A tyrosine on a strand of the target, a Cyanovirin-N domain-containing protein from Alphaproteobacteria, lay in the middle of the site covered by a three-helix minibinder of 63 residues. None of the binders described here was made or assayed, and both their structures and their effects on binding are predictions.

Target sequence: MKVFLVASALVLSATAASAADPSSFQNTCSNIWFHYTDDGGAEIVATCLTADGMPKETSIAMPGIGNKDGSLVMEGGSASFQKSCGSIMLHPSIDGVELTASCRKVDGSFEEASISIDGISNENGTLSN

Starting binder: DVAEEFIEVMREVKRAGLDVQELEEEYNLAWRVAGSERELERKVEELKRRYRARAAEALRRAA

Predicted starting complex, target first:
Amino acid sequence: MKVFLVASALVLSATAASAADPSSFQNTCSNIWFHYTDDGGAEIVATCLTADGMPKETSIAMPGIGNKDGSLVMEGGSASFQKSCGSIMLHPSIDGVELTASCRKVDGSFEEASISIDGISNENGTLSN
Amino acid sequence: DVAEEFIEVMREVKRAGLDVQELEEEYNLAWRVAGSERELERKVEELKRRYRARAAEALRRAA
């Protein structure tokens, strides 16, 4: 009874489902930005240092972010938010990378939204997740 | 739909060998400054006309 409630709280505070490792590529990459692909998809572009310290142009598919009534949500698969959001920007910091956008709501108004981009690292000049 | 129109123009600009970064920046600016869907549609239509003209010119010079 009381023990199960405490255990449930611990599960909610822990552990796995909502915890994702922050991106780290911003520490060794520069010129980080959002790019639309030819097929209407989204990618992240950056110039990353190799293990030998050489700059290398690299890109990775944007995580499967969607727009749910003006809020950015992680859906998996291919990114779709770029179909109904604009003014898309990436904000690197020492703690990770944040994406911001202006997103269309169901009622037709726009809402500023943000989401963390997690789990991307620089592996010898190549973006990886 | 403005996103579909933008993607079509981007493909045309890339096919013409032009840099799409400026086009992407202008599209993002349109979203930031438009106060309505109608205004966004007008801004995207103007952007589309300008970049299609640039792409056509670039293709003529390459031929």

That tyrosine, Y36, was surrounded by F6, I7 and M10 from the binder's first helix and by E24 and Y27 from its second. Nearby, binder R11 and K14 met the target's loop residue D38, while binder N28 and W31 lay along the target segment from S84 to I88. The third helix supplied a salt bridge, from E37 to target R104.

## Mutant 1: N28L

N28L, in the second helix, was predicted to diminish binding relative to the starting design. The asparagine had rested against target S87 and formed hydrogen bonds to the backbone of S87 and I88. Leucine is similar in size but has no amide with which to satisfy backbone groups, which probably accounted for the loss. The mutant could not be placed reliably on the target, so its own contacts were unknown.

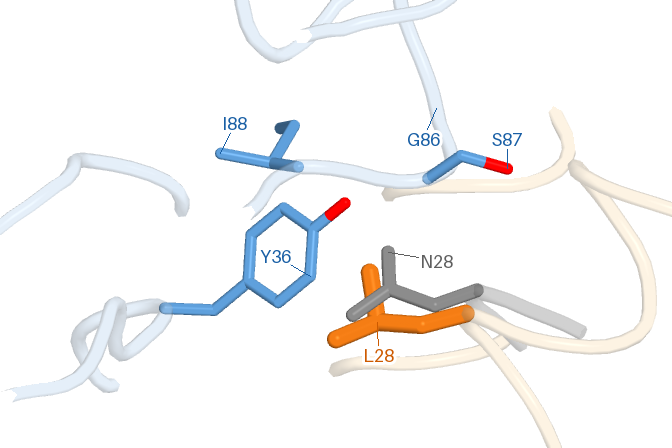
N28L beside target Y36, G86, S87 and I88, with the old side chain in gray, the new one in orange and the target's residues in blue. The close-ups each come from a single predicted structure, whose polar contacts are dashed; the discussion ignores those that don't recur across predictions.

## Mutant 2: R11L

The first-helix mutation R11L was inferior to the starting design by the score. Arginine had lain against target D38 and donated a hydrogen bond to its backbone. No dependable model of the new complex emerged, but a leucine side chain cannot make that bond and would seem a poor partner for an acidic loop.

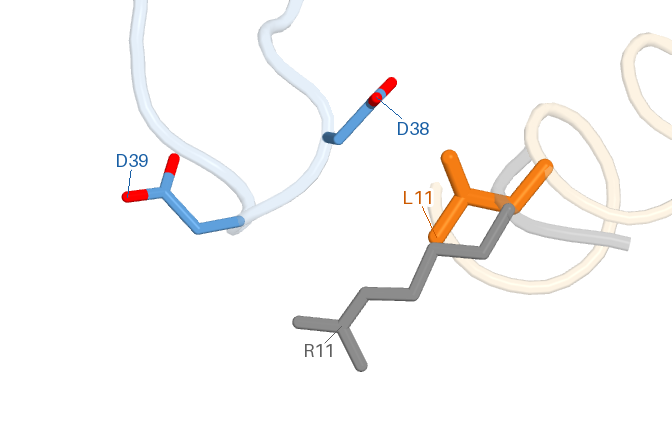
R11L with target D38 and D39.

## Mutant 3: Y27V

With Y27V, predicted affinity was lower than that of the starting design. The binder's tyrosine, on the second helix, had leaned against target Y36. Valine has less reach, and its branching close to the backbone is unfavorable in helices. Either property could have mattered, although the mutant's position on the target was too uncertain to tell.

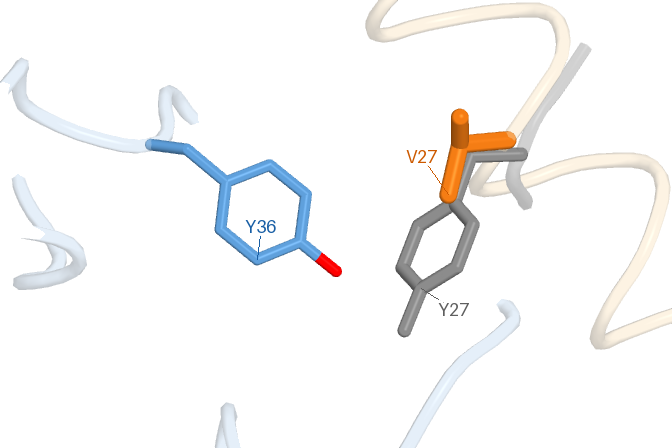
Y27V next to target Y36.

## Mutant 4: A3F

A3F was predicted to boost binding greatly. Near the beginning of the first helix, alanine had reached only target K83. Phenylalanine kept that contact and extended to Y36, G40 and Q82, bridging the target's strand residues and its short helix. The broad ring probably buried surface that a methyl group had left uncovered. This mutant became the best design so far, and F3 was carried forward.

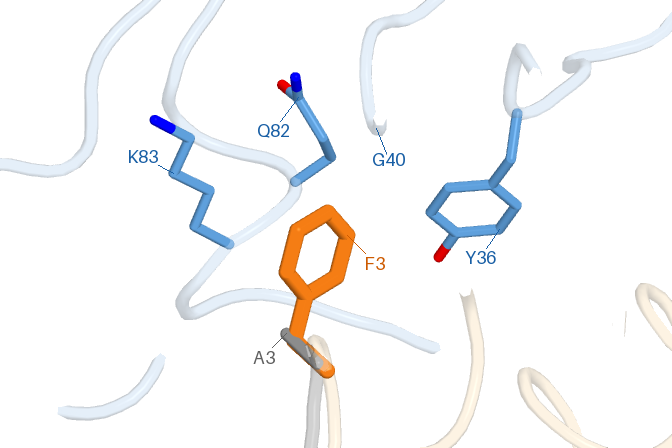
A3F among target Y36, G40, Q82 and K83.

## Mutant 5: F3Q

F3Q gave a much lower predicted affinity than the best design so far. Glutamine stayed against target K83 and formed a hydrogen bond to the backbone of G40, but it gave up the ring's packing against Y36, G40 and Q82. Elsewhere, binder E37 gained packing against target R104. The new interactions were apparently poor compensation for the loss of a flat, nonpolar surface.

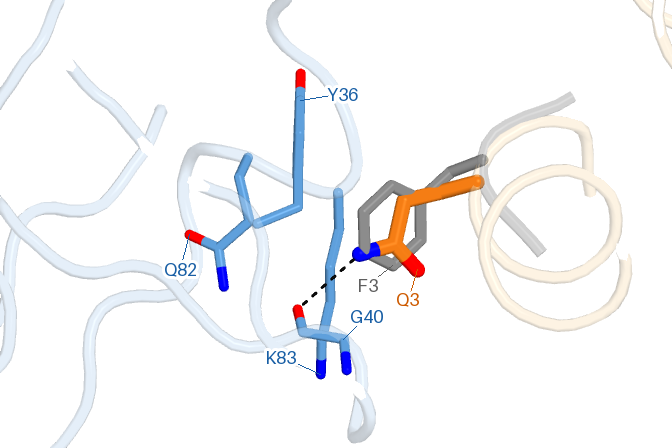
F3Q with target Y36, G40, Q82 and K83.

## Mutant 6: M10H

By the score, M10H was superior to the best design so far. Methionine, in the first helix, had rested on target Y36 and T37. Histidine remained against Y36 and added a hydrogen bond to its backbone, while binder N28 gained a hydrogen bond to the same tyrosine. An imidazole ring can both pack and pair with an exposed backbone group, which may explain why it suited this strand. The best design so far now carried A3F/M10H.

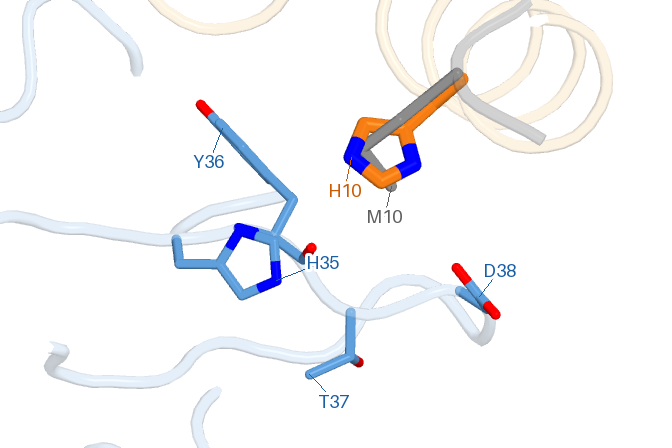
M10H alongside target H35, Y36, T37 and D38.

## Mutant 7: F3T

F3T was predicted to diminish binding sharply. Phenylalanine had spanned target Y36, G40, Q82 and K83, and the short, partly polar threonine was unlikely to cover the same ground. This explanation rested on chemistry alone, because the mutant had no trustworthy bound arrangement.

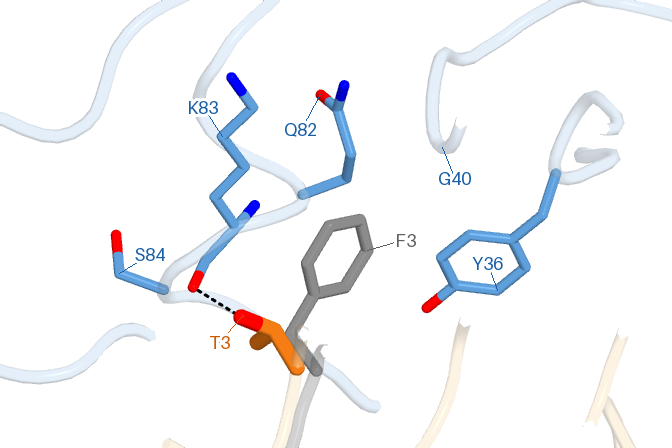
F3T near target Y36, G40, Q82, K83 and S84.

## Mutant 8: E37G

Predicted affinity was lower after E37G, in the third helix. Glutamate had formed a salt bridge with target R104, whereas glycine only grazed R104 and F110. Binder W31 and L40 picked up contacts with target R104 and F110, respectively, but binder N28 lost its hydrogen bond to Y36. The missing charge pair was a likely cause, and the flexibility of glycine may also have loosened the helix.

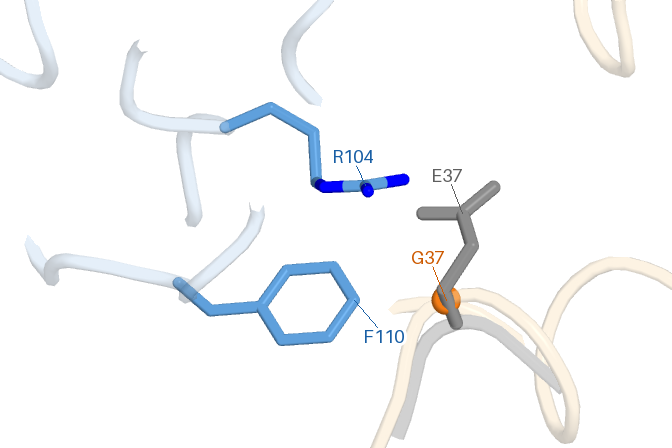
E37G opposite target R104 and F110.

## Mutant 9: F3R/F6Y

The double mutant F3R/F6Y was far inferior by the score to the best design so far. Both phenylalanines had touched target Y36, with F3 also reaching G40, Q82 and K83. Arginine would bring a positive charge near K83, and tyrosine would add a hydroxyl needing a partner. The complex could not be modelled with confidence, and the effects of the two mutations could not be separated.

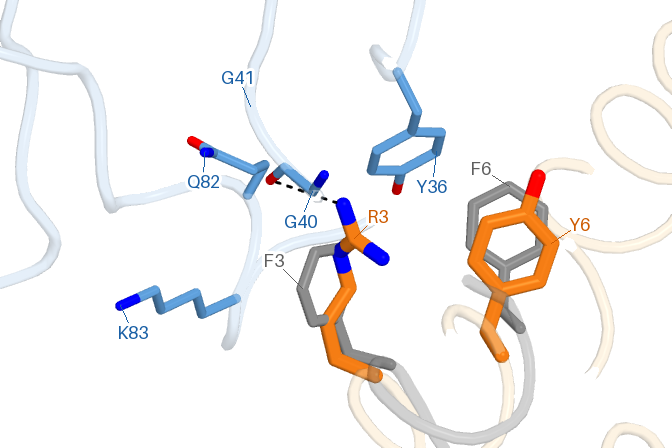
F3R/F6Y with target Y36, G40, G41, Q82 and K83.

## Mutant 10: F3A/R38E

For F3A/R38E, predicted affinity was much lower. Alanine at position 3 again reached only target K83, and binder position 38, in the third helix, made no lasting contact as either arginine or glutamate. Binder H10 lost its packing and hydrogen bond with target Y36, and binder E24 its packing against H35, although binder L40 gained a contact with F110. The earlier A3F result pointed to removal of the ring as the main cause, but a contribution from R38E could not be excluded.

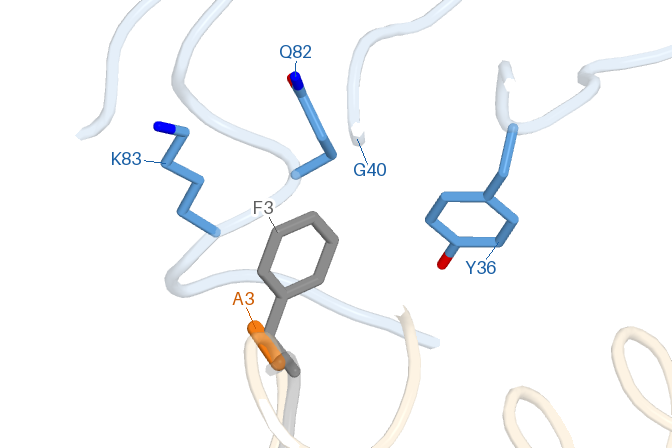
F3A beside target Y36, G40, Q82 and K83.

## Mutant 11: F6W

F6W, in the first helix, was predicted to diminish binding severely. Tryptophan lay against target Y36 as phenylalanine had, but its neighbors in the binder fared differently. I7 no longer touched Y36, and H10 and N28 lost their hydrogen bonds to it. The larger indole probably crowded the group around the tyrosine, showing how a mutation can preserve its own contact while disturbing others.

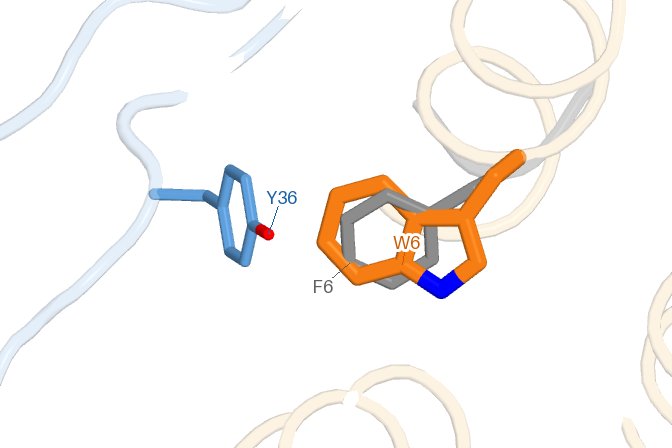
F6W against target Y36.

## Mutant 12: R11T

R11T was inferior by the score to the best design so far. Arginine had reached the backbone of target D38 with a hydrogen bond, while threonine scarcely brushed that residue. Binder I7 and H10 also lost their hold on target Y36. Together with R11L, this suggested that position 11 needed both length and a hydrogen bond donor at its tip.

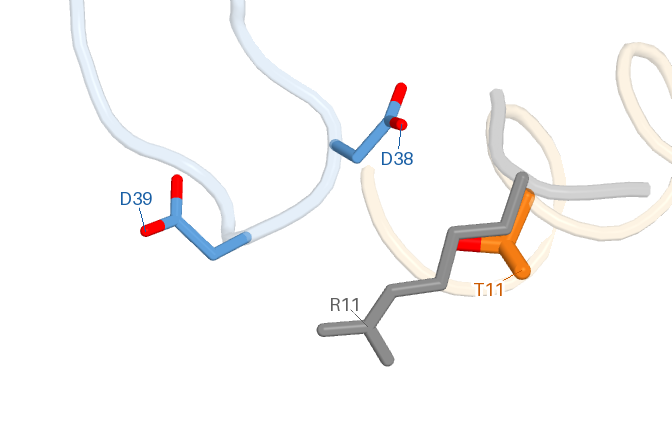
R11T near target D38 and D39.

## Mutant 13: N28M

N28M led to a lower predicted affinity. Methionine settled against target F34, Y36 and I88, but the asparagine's hydrogen bonds to Y36 and to the backbone of S87 and I88 were gone. Binder H10 also lost its bond to the Y36 backbone. As with leucine, a nonpolar side chain seemed unable to replace the amide, even though this one found surface to cover.

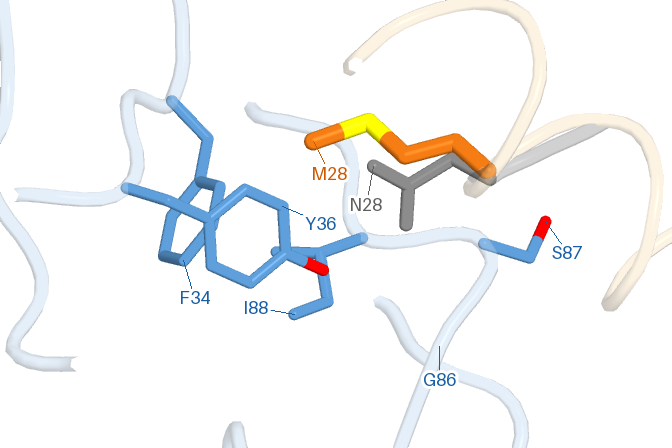
N28M among target F34, Y36, G86, S87 and I88.

## Mutant 14: F6V

The mutation F6V was predicted to diminish binding. Phenylalanine had touched target Y36, but valine made no persistent contact with the target, and binder N28 lost its hydrogen bond to Y36. New contacts from binder W31 to target R104 and from binder L40 to target F110 did not make up the difference. With valine apparently too small and tryptophan too large, phenylalanine looked well matched to the space.

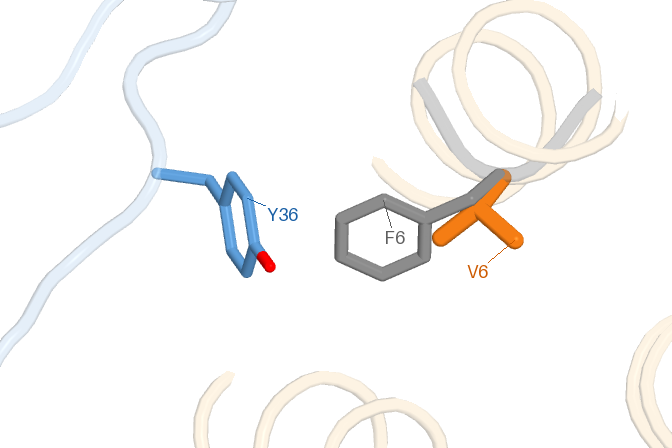
F6V with target Y36.

## Mutant 15: E24K

The charge reversal E24K, in the second helix, was far inferior by the score. Glutamate had lain across target H35 and Y36, forming hydrogen bonds to H35 and to the Y36 backbone. Lysine still touched Y36 but bonded instead to the backbone of F34, and binder H10 and N28 both lost their hydrogen bonds to Y36. Replacing an acceptor with a donor probably disrupted the polar network along this strand.

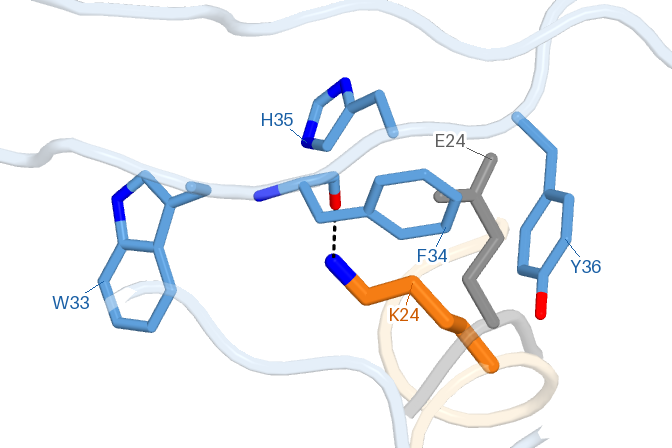
E24K alongside target W33, F34, H35 and Y36.

## Mutant 16: K14S/Q21R

With K14S/Q21R, predicted affinity was higher than that of the best design so far, and both mutations were kept. In the first helix, lysine's salt bridge and packing with target D38 gave way to a hydrogen bond from serine. Binder H10 also came to touch D38 and bond with it, perhaps because the smaller serine left room. In the second helix, arginine retained glutamine's contact with target W33 and added a hydrogen bond to N31. Neither mutation was tried alone, so the gain could not be assigned to either.

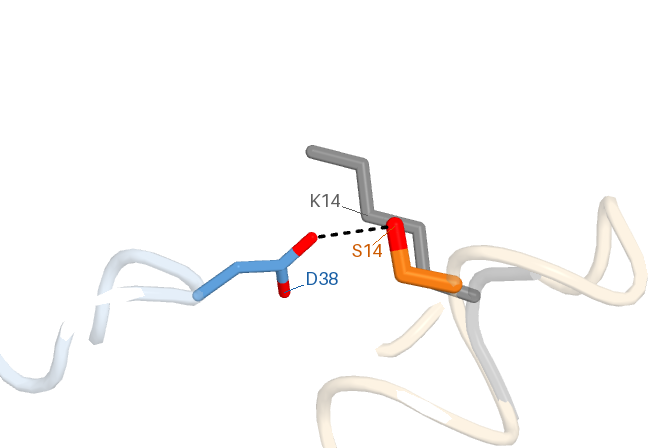
K14S next to target D38.

## The final design

The best design overall carried A3F/M10H/K14S/Q21R. It was far superior to the starting design by the score, and its interface was predicted with confidence.

Final binder: DVFEEFIEVHREVSRAGLDVRELEEEYNLAWRVAGSERELERKVEELKRRYRARAAEALRRAA

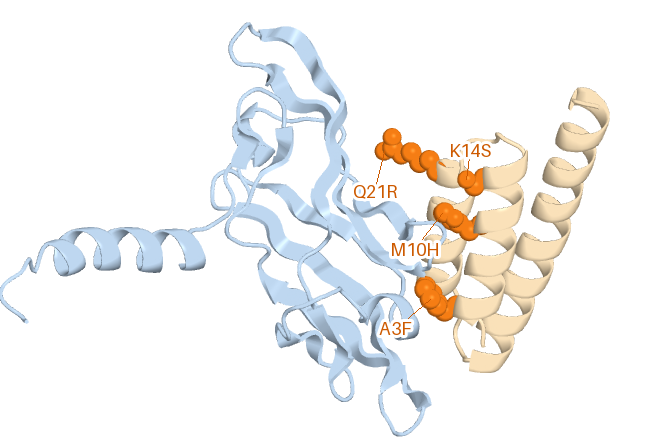
The whole final complex, with the target in pale blue, the binder in pale orange and the side chains changed by A3F/M10H/K14S/Q21R as orange spheres.

The predictions favored a binder that enclosed target Y36 with rings of suitable size. Phenylalanine at binder position 3 linked that tyrosine to G40, Q82 and K83, and was strongly preferred to alanine, glutamine or threonine. Position 6 favored phenylalanine over both a larger and a smaller side chain, position 27 favored tyrosine over valine, and position 10 favored a histidine that could both pack and form a hydrogen bond.

Around this center, the predictions favored polar side chains matched to the target's backbone and charges: a carboxylate at position 24 for H35 and Y36, an amide at 28 for S87 and I88, arginine at 11 for D38, and glutamate at 37 for R104. Binder S14 and R21 were favored as a pair. Binder W31 covered the target from S84 to S87, along with S102 and F110, but was never varied. The changes to avoid were shrinking the ring at position 3 or making it polar, enlarging position 6, reversing the charge at 24, and trading hydrogen bonds to the target's backbone for nonpolar bulk.